The target was dihydrofolate reductase from the Terrabacteria group.

Target sequence: MLSLIVAIDDNFLIGNGNNLPWYEPEDLKYFKKVTLNHAVLMGYNTYLSIINRIGKALPKRKNYVLTEKTTIEGDGIVVTNLEKLIKNYENDELFIIGGKMVYENMLNRVDKLYLTRVAGSHEGNVYFPKINFDEFKLISQNKQGNLTFEVYERKK

Starting minibinder: MTVEESLRAVAAAARADDVESAAEAVEEWARLTGASGGDDDDWEDVFFGLLPFGIRFSDLSPELQREFRERFR

Modelled complex:
């Protein structure tokens, strides 16, 4: 099962360069809780941002990296066959965690959407692609202060 | 001491390149949060918790990097 997890503000902002536009520790905890012990799929720049931030790949998750490179830093796994990877996870969750290009290329393929809404507008320059919410059913919504945690499933 | 105050202490020690103070601040953070101090995902919590202070692992001195790697092996 292919899942996507992202946090957006009121303007669908997701980033300020290679940084988050906000500091929302409860969303960071939620991200860890949802993805822990699952596989994650990301672009190289997102992978580098993680390596620079914490010095290693995300712990207790298989870190798959979409890149033209044949080798990469740390414990990340270069994806050589994306379709085979998706098939290997048909009975598990594979989480798309960014960045913008990976979100854009994968949004129409995901079965499940974990969307955190961060109230307000923030400074930044990286935006999430337009979501056709008619294709999705809202299955969970939980407001917690400045954050609303939503889970959507693709119809059919 | 609060969790935020303990993270602020980690950041201050890291900026000063004070390995002993950084190790002590991380231990206090672990005590306050109930972290085991040896689990890989505790490491994630520390460094993402340092976001507001502008501290990245890659910015640390080699000695501090070694100290953190040894502690969270």
């Amino acid at each position: 099962m292919l899942s996507l997890i992202v946090a957006i503000d009121d303007n669908f902002l997701i980033g300020n360069g290679n940084n988050l536009p906000w500091y929302e520790p409860e969303d960071l905890k939620y991200f860890k809780k949802v993805t822990l012990n699952h596989a994650v799929l990301m672009g190289y720049n997102t992978y580098l941002s993680i390596i620079n931030r914490i010095g290693k790949a995300l712990p207790k998750r298989k870190n798959y990296v979409l890149t033209e490179k044949t080798t990469i830093e740390g414990d990340g796994i270069v994806v050589t066959n994306l379709e085979k990877l998706i098939k290997n996870y048909e009975n598990d969750e594979l989480f798309i965690i960014g960045g913008k290009m990976v979100y854009e290329n994968m949004l129409n393929r995901v079965d499940k959407l974990y969307l955190t809404r961060v109230a307000g507008s923030h400074e930044g320059n990286v935006y999430f692609p337009k979501i056709n919410f008619d294709e999705f059913k809202l299955i969970s919504q939980n407001k917690q202060g400045n954050l609303t945690f939503e889970v959507y499933e693709r119809k059919k | 001491m609060t969790v935020e105050e303990s993270l602020r202490a980690v950041a201050a020690a890291a900026r000063a390149d004070d390995v002993e103070s950084a190790a002590e601040a991380v231990e206090e953070w672990a005590r306050l949060t109930g972290a085991s101090g040896g689990d890989d995902d505790d490491w994630e919590d520390v460094f993402f918790g340092l976001l507001p202070f502008g501290i990245r692992f890659s910015d640390l001195s080699p000695e501090l990097q070694r100290e953190f790697r040894e502690r969270f092996r």

All structures here were predicted, and every verdict on binding was computed from their interfaces rather than measured.

The first mutant of the binder swapped F to Y at position 48 and S to A at position 58. F48, in helix 3, had rested against target L28, R53 and I54, while loop residue S58 had hydrogen-bonded to target N52. Computed binding went up, and this became the best design so far. Y48 kept target L28 and R53 but left I54, and A58 retained the backbone pairing with target N52. The serine hydroxyl seemed dispensable, though the contacts did not explain the gain.

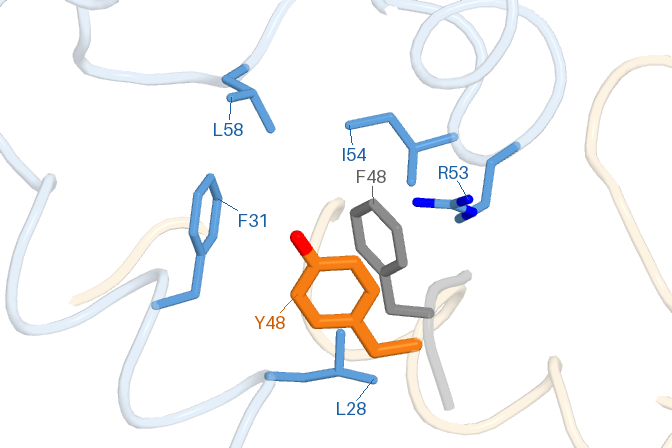
F to Y at position 48 beside target L28, R53 and I54, with the old side chain gray, the new one orange and target residues blue. Dashes in these pictures mark polar contacts in a single prediction; a bond that most other predictions lack is treated as absent in the text.

Next came D to Q at position 40 and F to Y at position 57. In helix 3, D40 by now had no stable partner; loop residue F57 had paired its backbone with target N52 and R53 and leaned on I54 and G55. The mutant was a poorer predicted binder and was dropped. Q40 reached target P59 and Y57 kept the old contacts, leaving no evident cause.

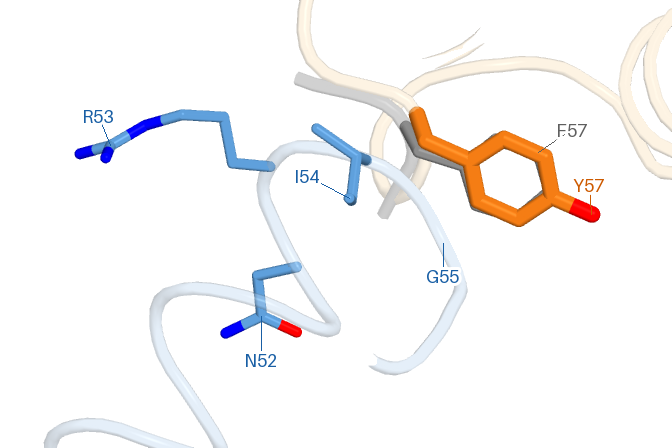
F to Y at position 57, with target N52, R53, I54 and G55.

D to A at position 40 was paired with F to Y at position 72. D40 had lacked a lasting contact, and loop residue F72 had only grazed target K56. Computed binding hardly moved, so neither swap was kept. A40 met target P59, Y72 stayed marginal, and small gains and losses elsewhere may have cancelled.

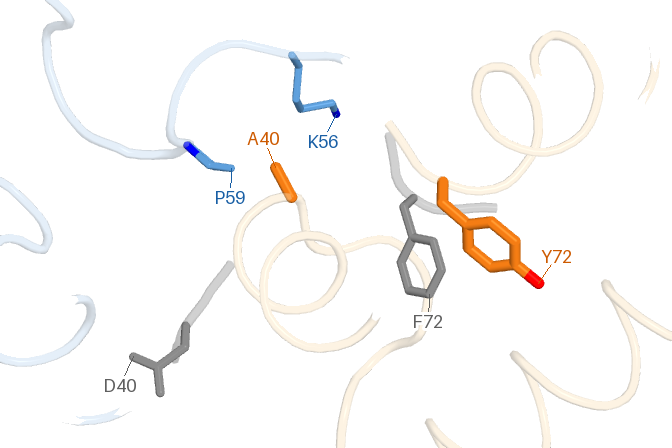
D to A at position 40 and F to Y at position 72 near target K56 and P59, with the old binder laid onto the new pose.

Another mutant combined L to H at position 51 with A to Y at position 58. L51, in helix 3, had lain against target Y23 and R53, and A58 against target N52. It was predicted to bind far more weakly and was discarded. H51 merely brushed target L20 and R53, while Y58 touched target I51 and G55 without the backbone bond to N52. Losing either nonpolar packing or backbone pairing could have been responsible.

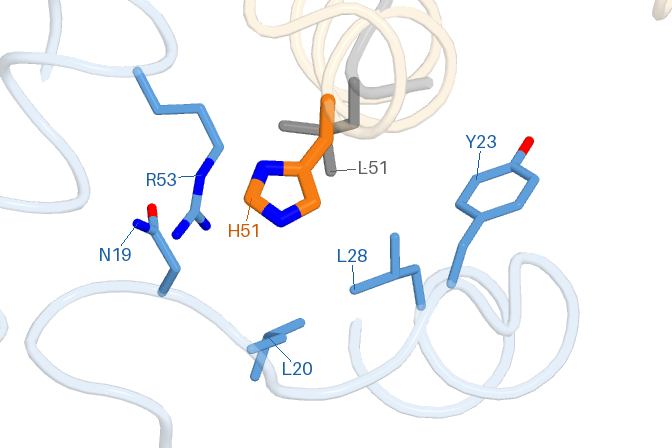
L to H at position 51, with target L20, Y23 and R53.

D to Y at position 45 came with F to L at position 57. D45, in helix 3, had formed a salt bridge with target K32, and F57 had run along target N52 to G55. The predicted effect was strongly negative, and both swaps were rejected. The binder could no longer be placed reliably, so the lost charge pair and aromatic ring were only possible explanations.

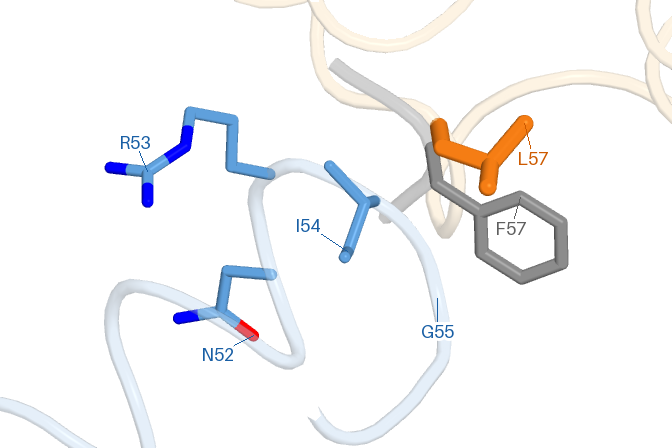
F to L at position 57, with target N52, R53, I54 and G55.

The next swaps were D to A at position 41 and Y to F at position 48. D41, in helix 3, had touched target K60 and made a backbone hydrogen bond with K32; Y48 had contacted target L28 and R53. Predicted binding was about the same, and the best design so far stood. A41 kept the backbone bond, and F48 regained target I54. Either ring appeared acceptable at position 48.

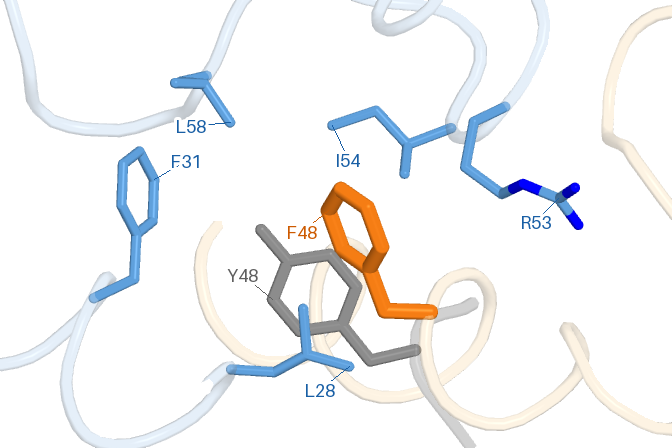
Y to F at position 48, with target L28, R53 and I54.

In the binder's loop, R to Y at position 56 accompanied A to L at position 58. R56 had leaned on target N52 and R53, and A58 had paired with target N52. The predicted effect was neutral, and neither was adopted. Y56 touched the same residues, while L58 added target I51 and preserved the backbone bond. That bond perhaps mattered more than extra bulk.

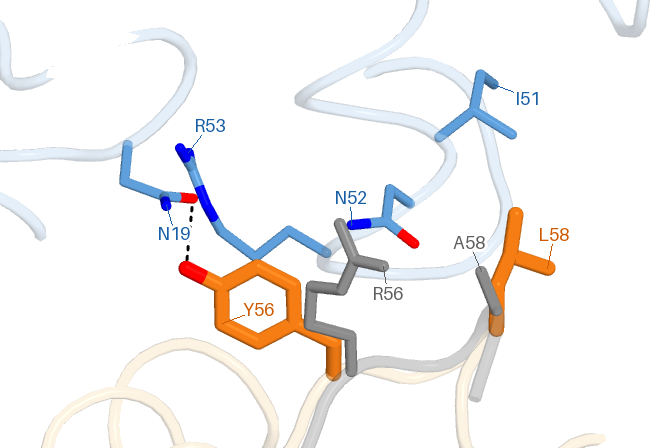
R to Y at position 56 and A to L at position 58, with target I51, N52 and R53.

Helix 3 then received D to P at position 40 and G to D at position 49. D40 had held no consistent contact, and G49 had just skimmed target Y23. This mutant was predicted to bind more tightly and became the best design so far. D49 formed a salt bridge with target K29, while P40 had no settled partner. The new charge pair was a plausible cause, although proline can also suit the start of a helix.

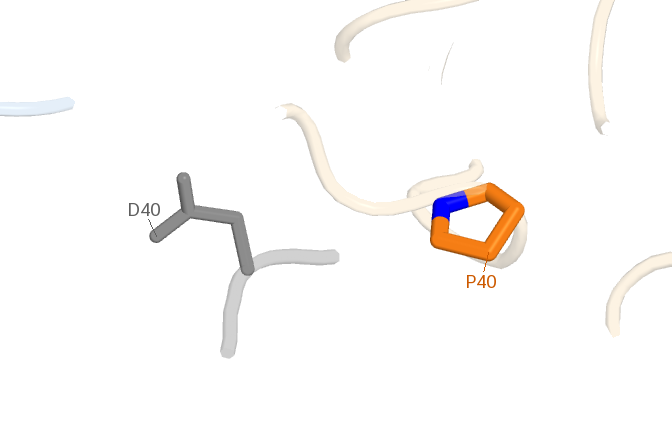
D to P at position 40, with the old binder laid onto the new pose and no target residue near enough to draw.

E to R at position 44 was tried with D to N at position 49. E44, in helix 3, had touched target K32 and formed a salt bridge with R61, and D49 had paired with target K29. Computed binding fell steeply, and the mutant was set aside. No dependable arrangement of the complex emerged. Removing negative charges and pointing an arginine at a positive patch probably turned attraction into repulsion.

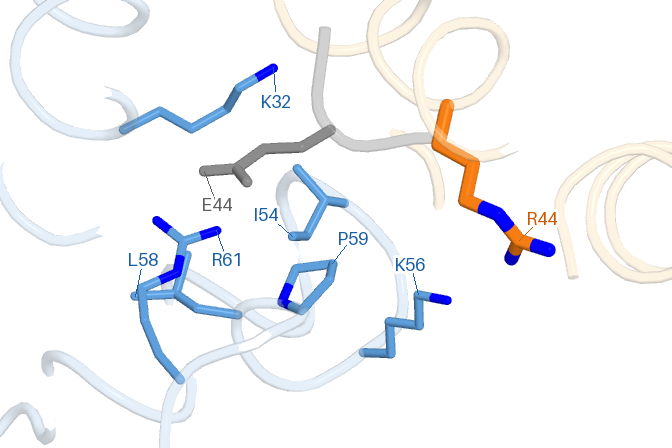
E to R at position 44 near target K32, P59 and R61, with the mutant laid onto the earlier design's pose.

A single swap followed, W to Q at position 43 in helix 3. W43 had pressed against target I54 and K56 and hydrogen-bonded to the I54 backbone. The swap was predicted to boost binding greatly and was carried forward. Q43 kept that bond and added another to target K56. Nearby, binder P40 met target P59, and binder D41 gained contact with target K32. A slim amide, able to donate and accept hydrogen bonds, apparently suited this polar edge better than a bulky indole.

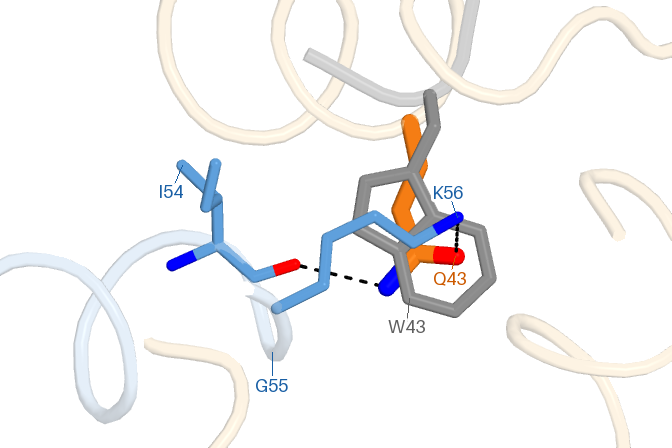
W to Q at position 43, with target I54, G55 and K56.

On that background came D to Y at position 49 and R to N at position 56. D49 had bridged to target K29, and R56 had rested on target N52. The result was a much poorer predicted binder and was not kept. Y49 touched target K29 without a charge pair, N56 shifted to target R53, and binder D41 lost contacts. The missing salt bridge likely contributed.

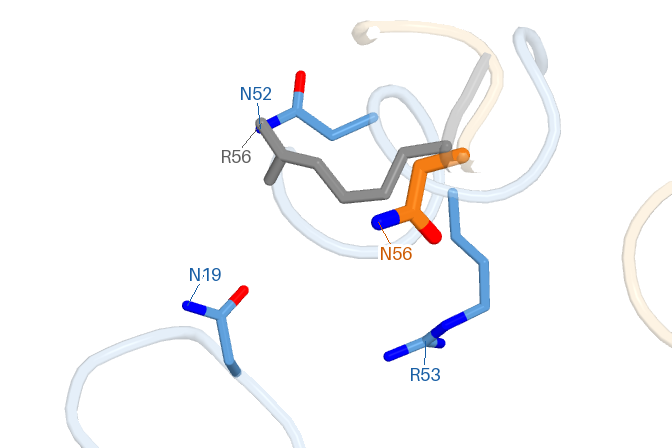
R to N at position 56, with target N19, N52 and R53.

Q to D at position 43 was tested alone. Q43 had hydrogen-bonded to target K56 and the backbone of I54. Computed binding went down sharply, so glutamine stayed. D43 made a salt bridge with target K56 but lost the bond to I54. Aspartate is shorter and lacks a side-chain donor, which its charge apparently could not make up for.

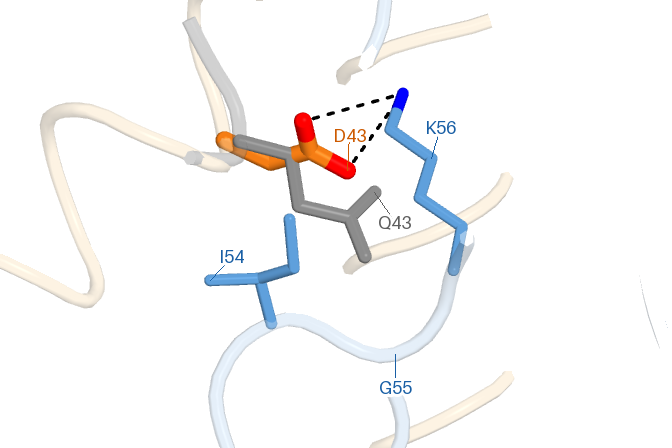
Q to D at position 43, with target I54, G55 and K56.

D to S at position 49 accompanied L to E at position 51. D49 had paired with target K29, and L51 had touched target Y23. The mutant was predicted to bind much more weakly and was discarded. S49 only grazed target K29, while E51 met target L28 and formed a salt bridge with R53. That bridge seemingly could not replace the lost charge pair and nonpolar contact.

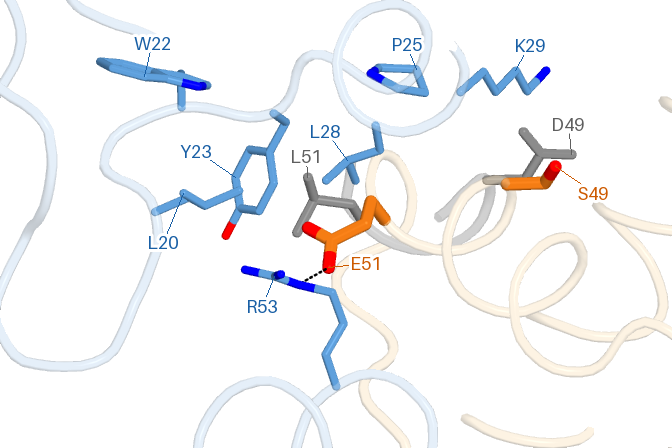
L to E at position 51 and D to S at position 49, with target Y23, L28, K29 and R53.

P to N at position 40 was combined with Q to L at position 43. P40 had sat against target P59, and Q43 had bonded to target I54 and K56. The pair was predicted to diminish binding greatly and was dropped. N40 scarcely reached target K56, while L43 lay against it without hydrogen bonds. This again suggested that the amide mattered, though losing proline may also have hurt.

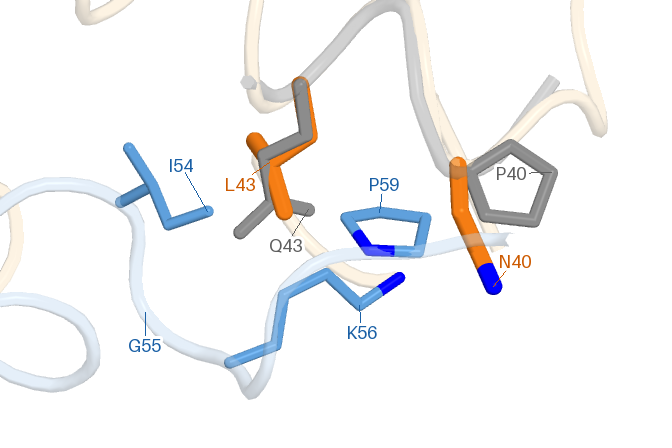
Q to L at position 43 and P to N at position 40, with target I54, K56 and P59.

Next were F to Y at position 47 and R to E at position 56. F47, in helix 3, had contacted target I54, and R56 target N52. The predicted effect was strongly negative, and neither stayed. Y47 still touched target I54, E56 formed a salt bridge with target R53, and binder Y48 lost target I54. These contacts did not clearly explain so large a drop.

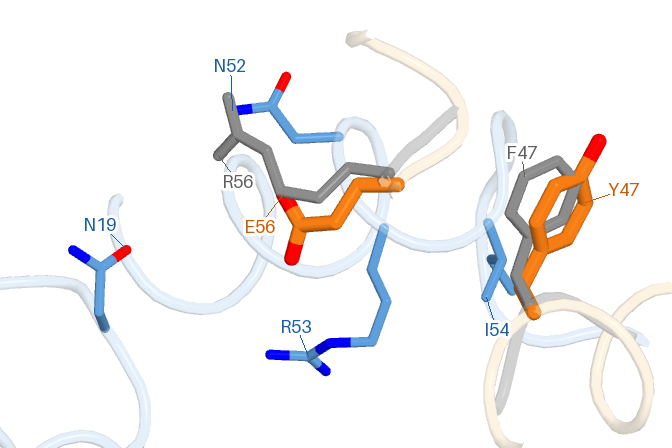
R to E at position 56 and F to Y at position 47, with target N52, R53 and I54.

D to E at position 41 came alone. D41 had formed salt bridges with target K32 and K60 and touched P59. Computed binding was essentially unchanged, and aspartate remained. E41 still touched both lysines but bridged only to target K60, suggesting a tolerant position.

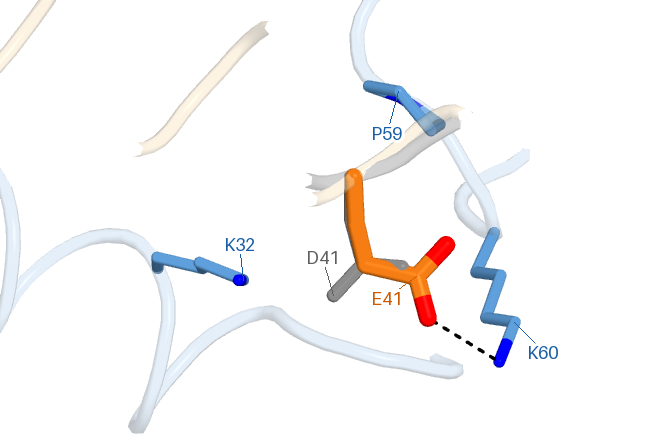
D to E at position 41, with target K32, P59 and K60.

Another mutant swapped L to M at position 51 and P to V at position 52, both in helix 3. Both old residues had touched target Y23, and P52 also target P25. It was a far poorer predicted binder and was rejected. M51 spread over target Y23, P25 and L28, V52 kept only target P25, and binder P40 and D41 lost contacts. The helix may have been seated less favorably.

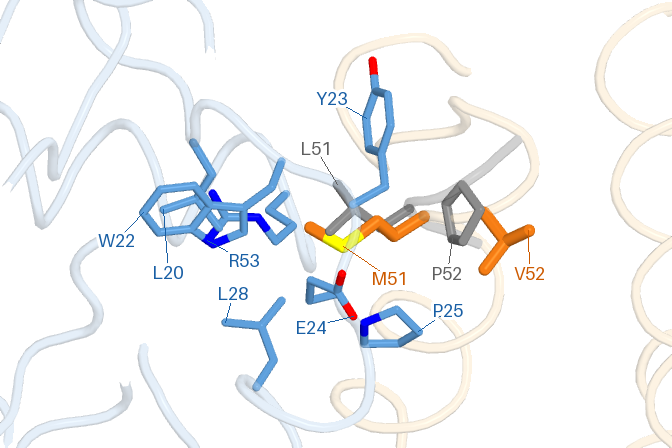
L to M at position 51 and P to V at position 52, with target Y23, P25 and L28.

P to F at position 40 was paired with E to R at position 44. P40 had touched target P59, and E44 had bridged to target R61 amid K32, I54 and P59. Computed binding went far down, and neither swap was kept. As with the earlier R44 mutant, no reliable placement emerged, consistent with charge repulsion, although arginine was never tested alone.

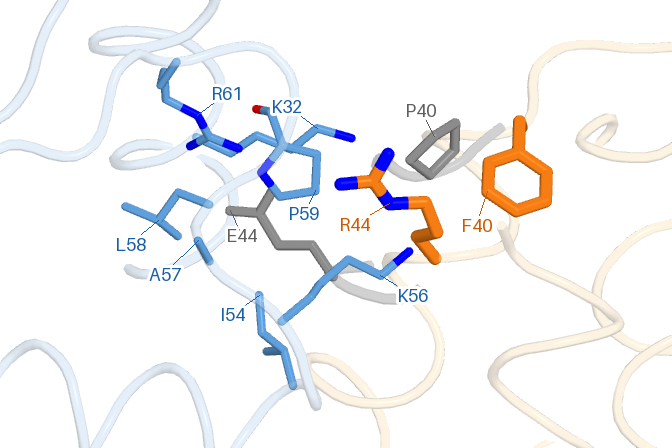
E to R at position 44 and P to F at position 40 near target K32, P59 and R61, with the mutant laid onto the earlier design's pose.

The overall best design carried P40, Q43, Y48, D49 and A58, and was predicted to bind far more tightly than the start.

Final minibinder: MTVEESLRAVAAAARADDVESAAEAVEEWARLTGASGGDPDDQEDVFYDLLPFGIRFADLSPELQREFRERFR

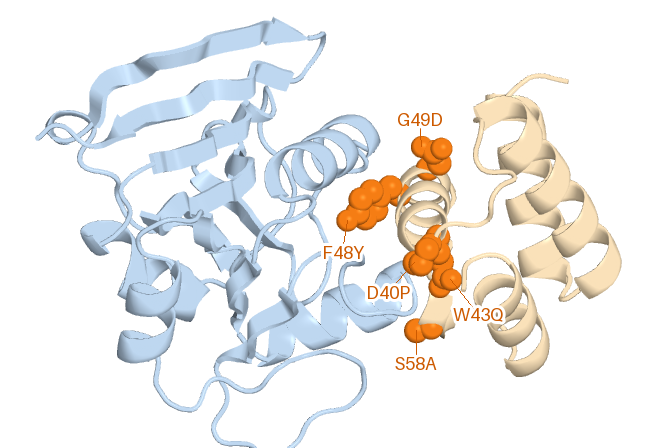
The final complex, with the target pale blue, the binder pale orange and side chains differing from the start as orange spheres.

The predictions favored an acidic helix facing the target's positive residues: binder E44 opposite target R61, D49 opposite target K29, and D45 and the more tolerant D41 near target K32. The clearest preference, isolated by single swaps, was glutamine at position 43, hydrogen-bonding to target K56 and the I54 backbone. Paired swaps suggested keeping binder F47 and an aromatic at position 48 against target I54, L51 and P52 against target Y23, and F57 with alanine or leucine at position 58 to pair backbones with target N52. The predictions disfavored mutants with arginine at position 44, no acid at 45 or 49, polar residues at 51, or no side-chain donor at 43, and new salt bridges did not appear to repay the loss of existing contacts.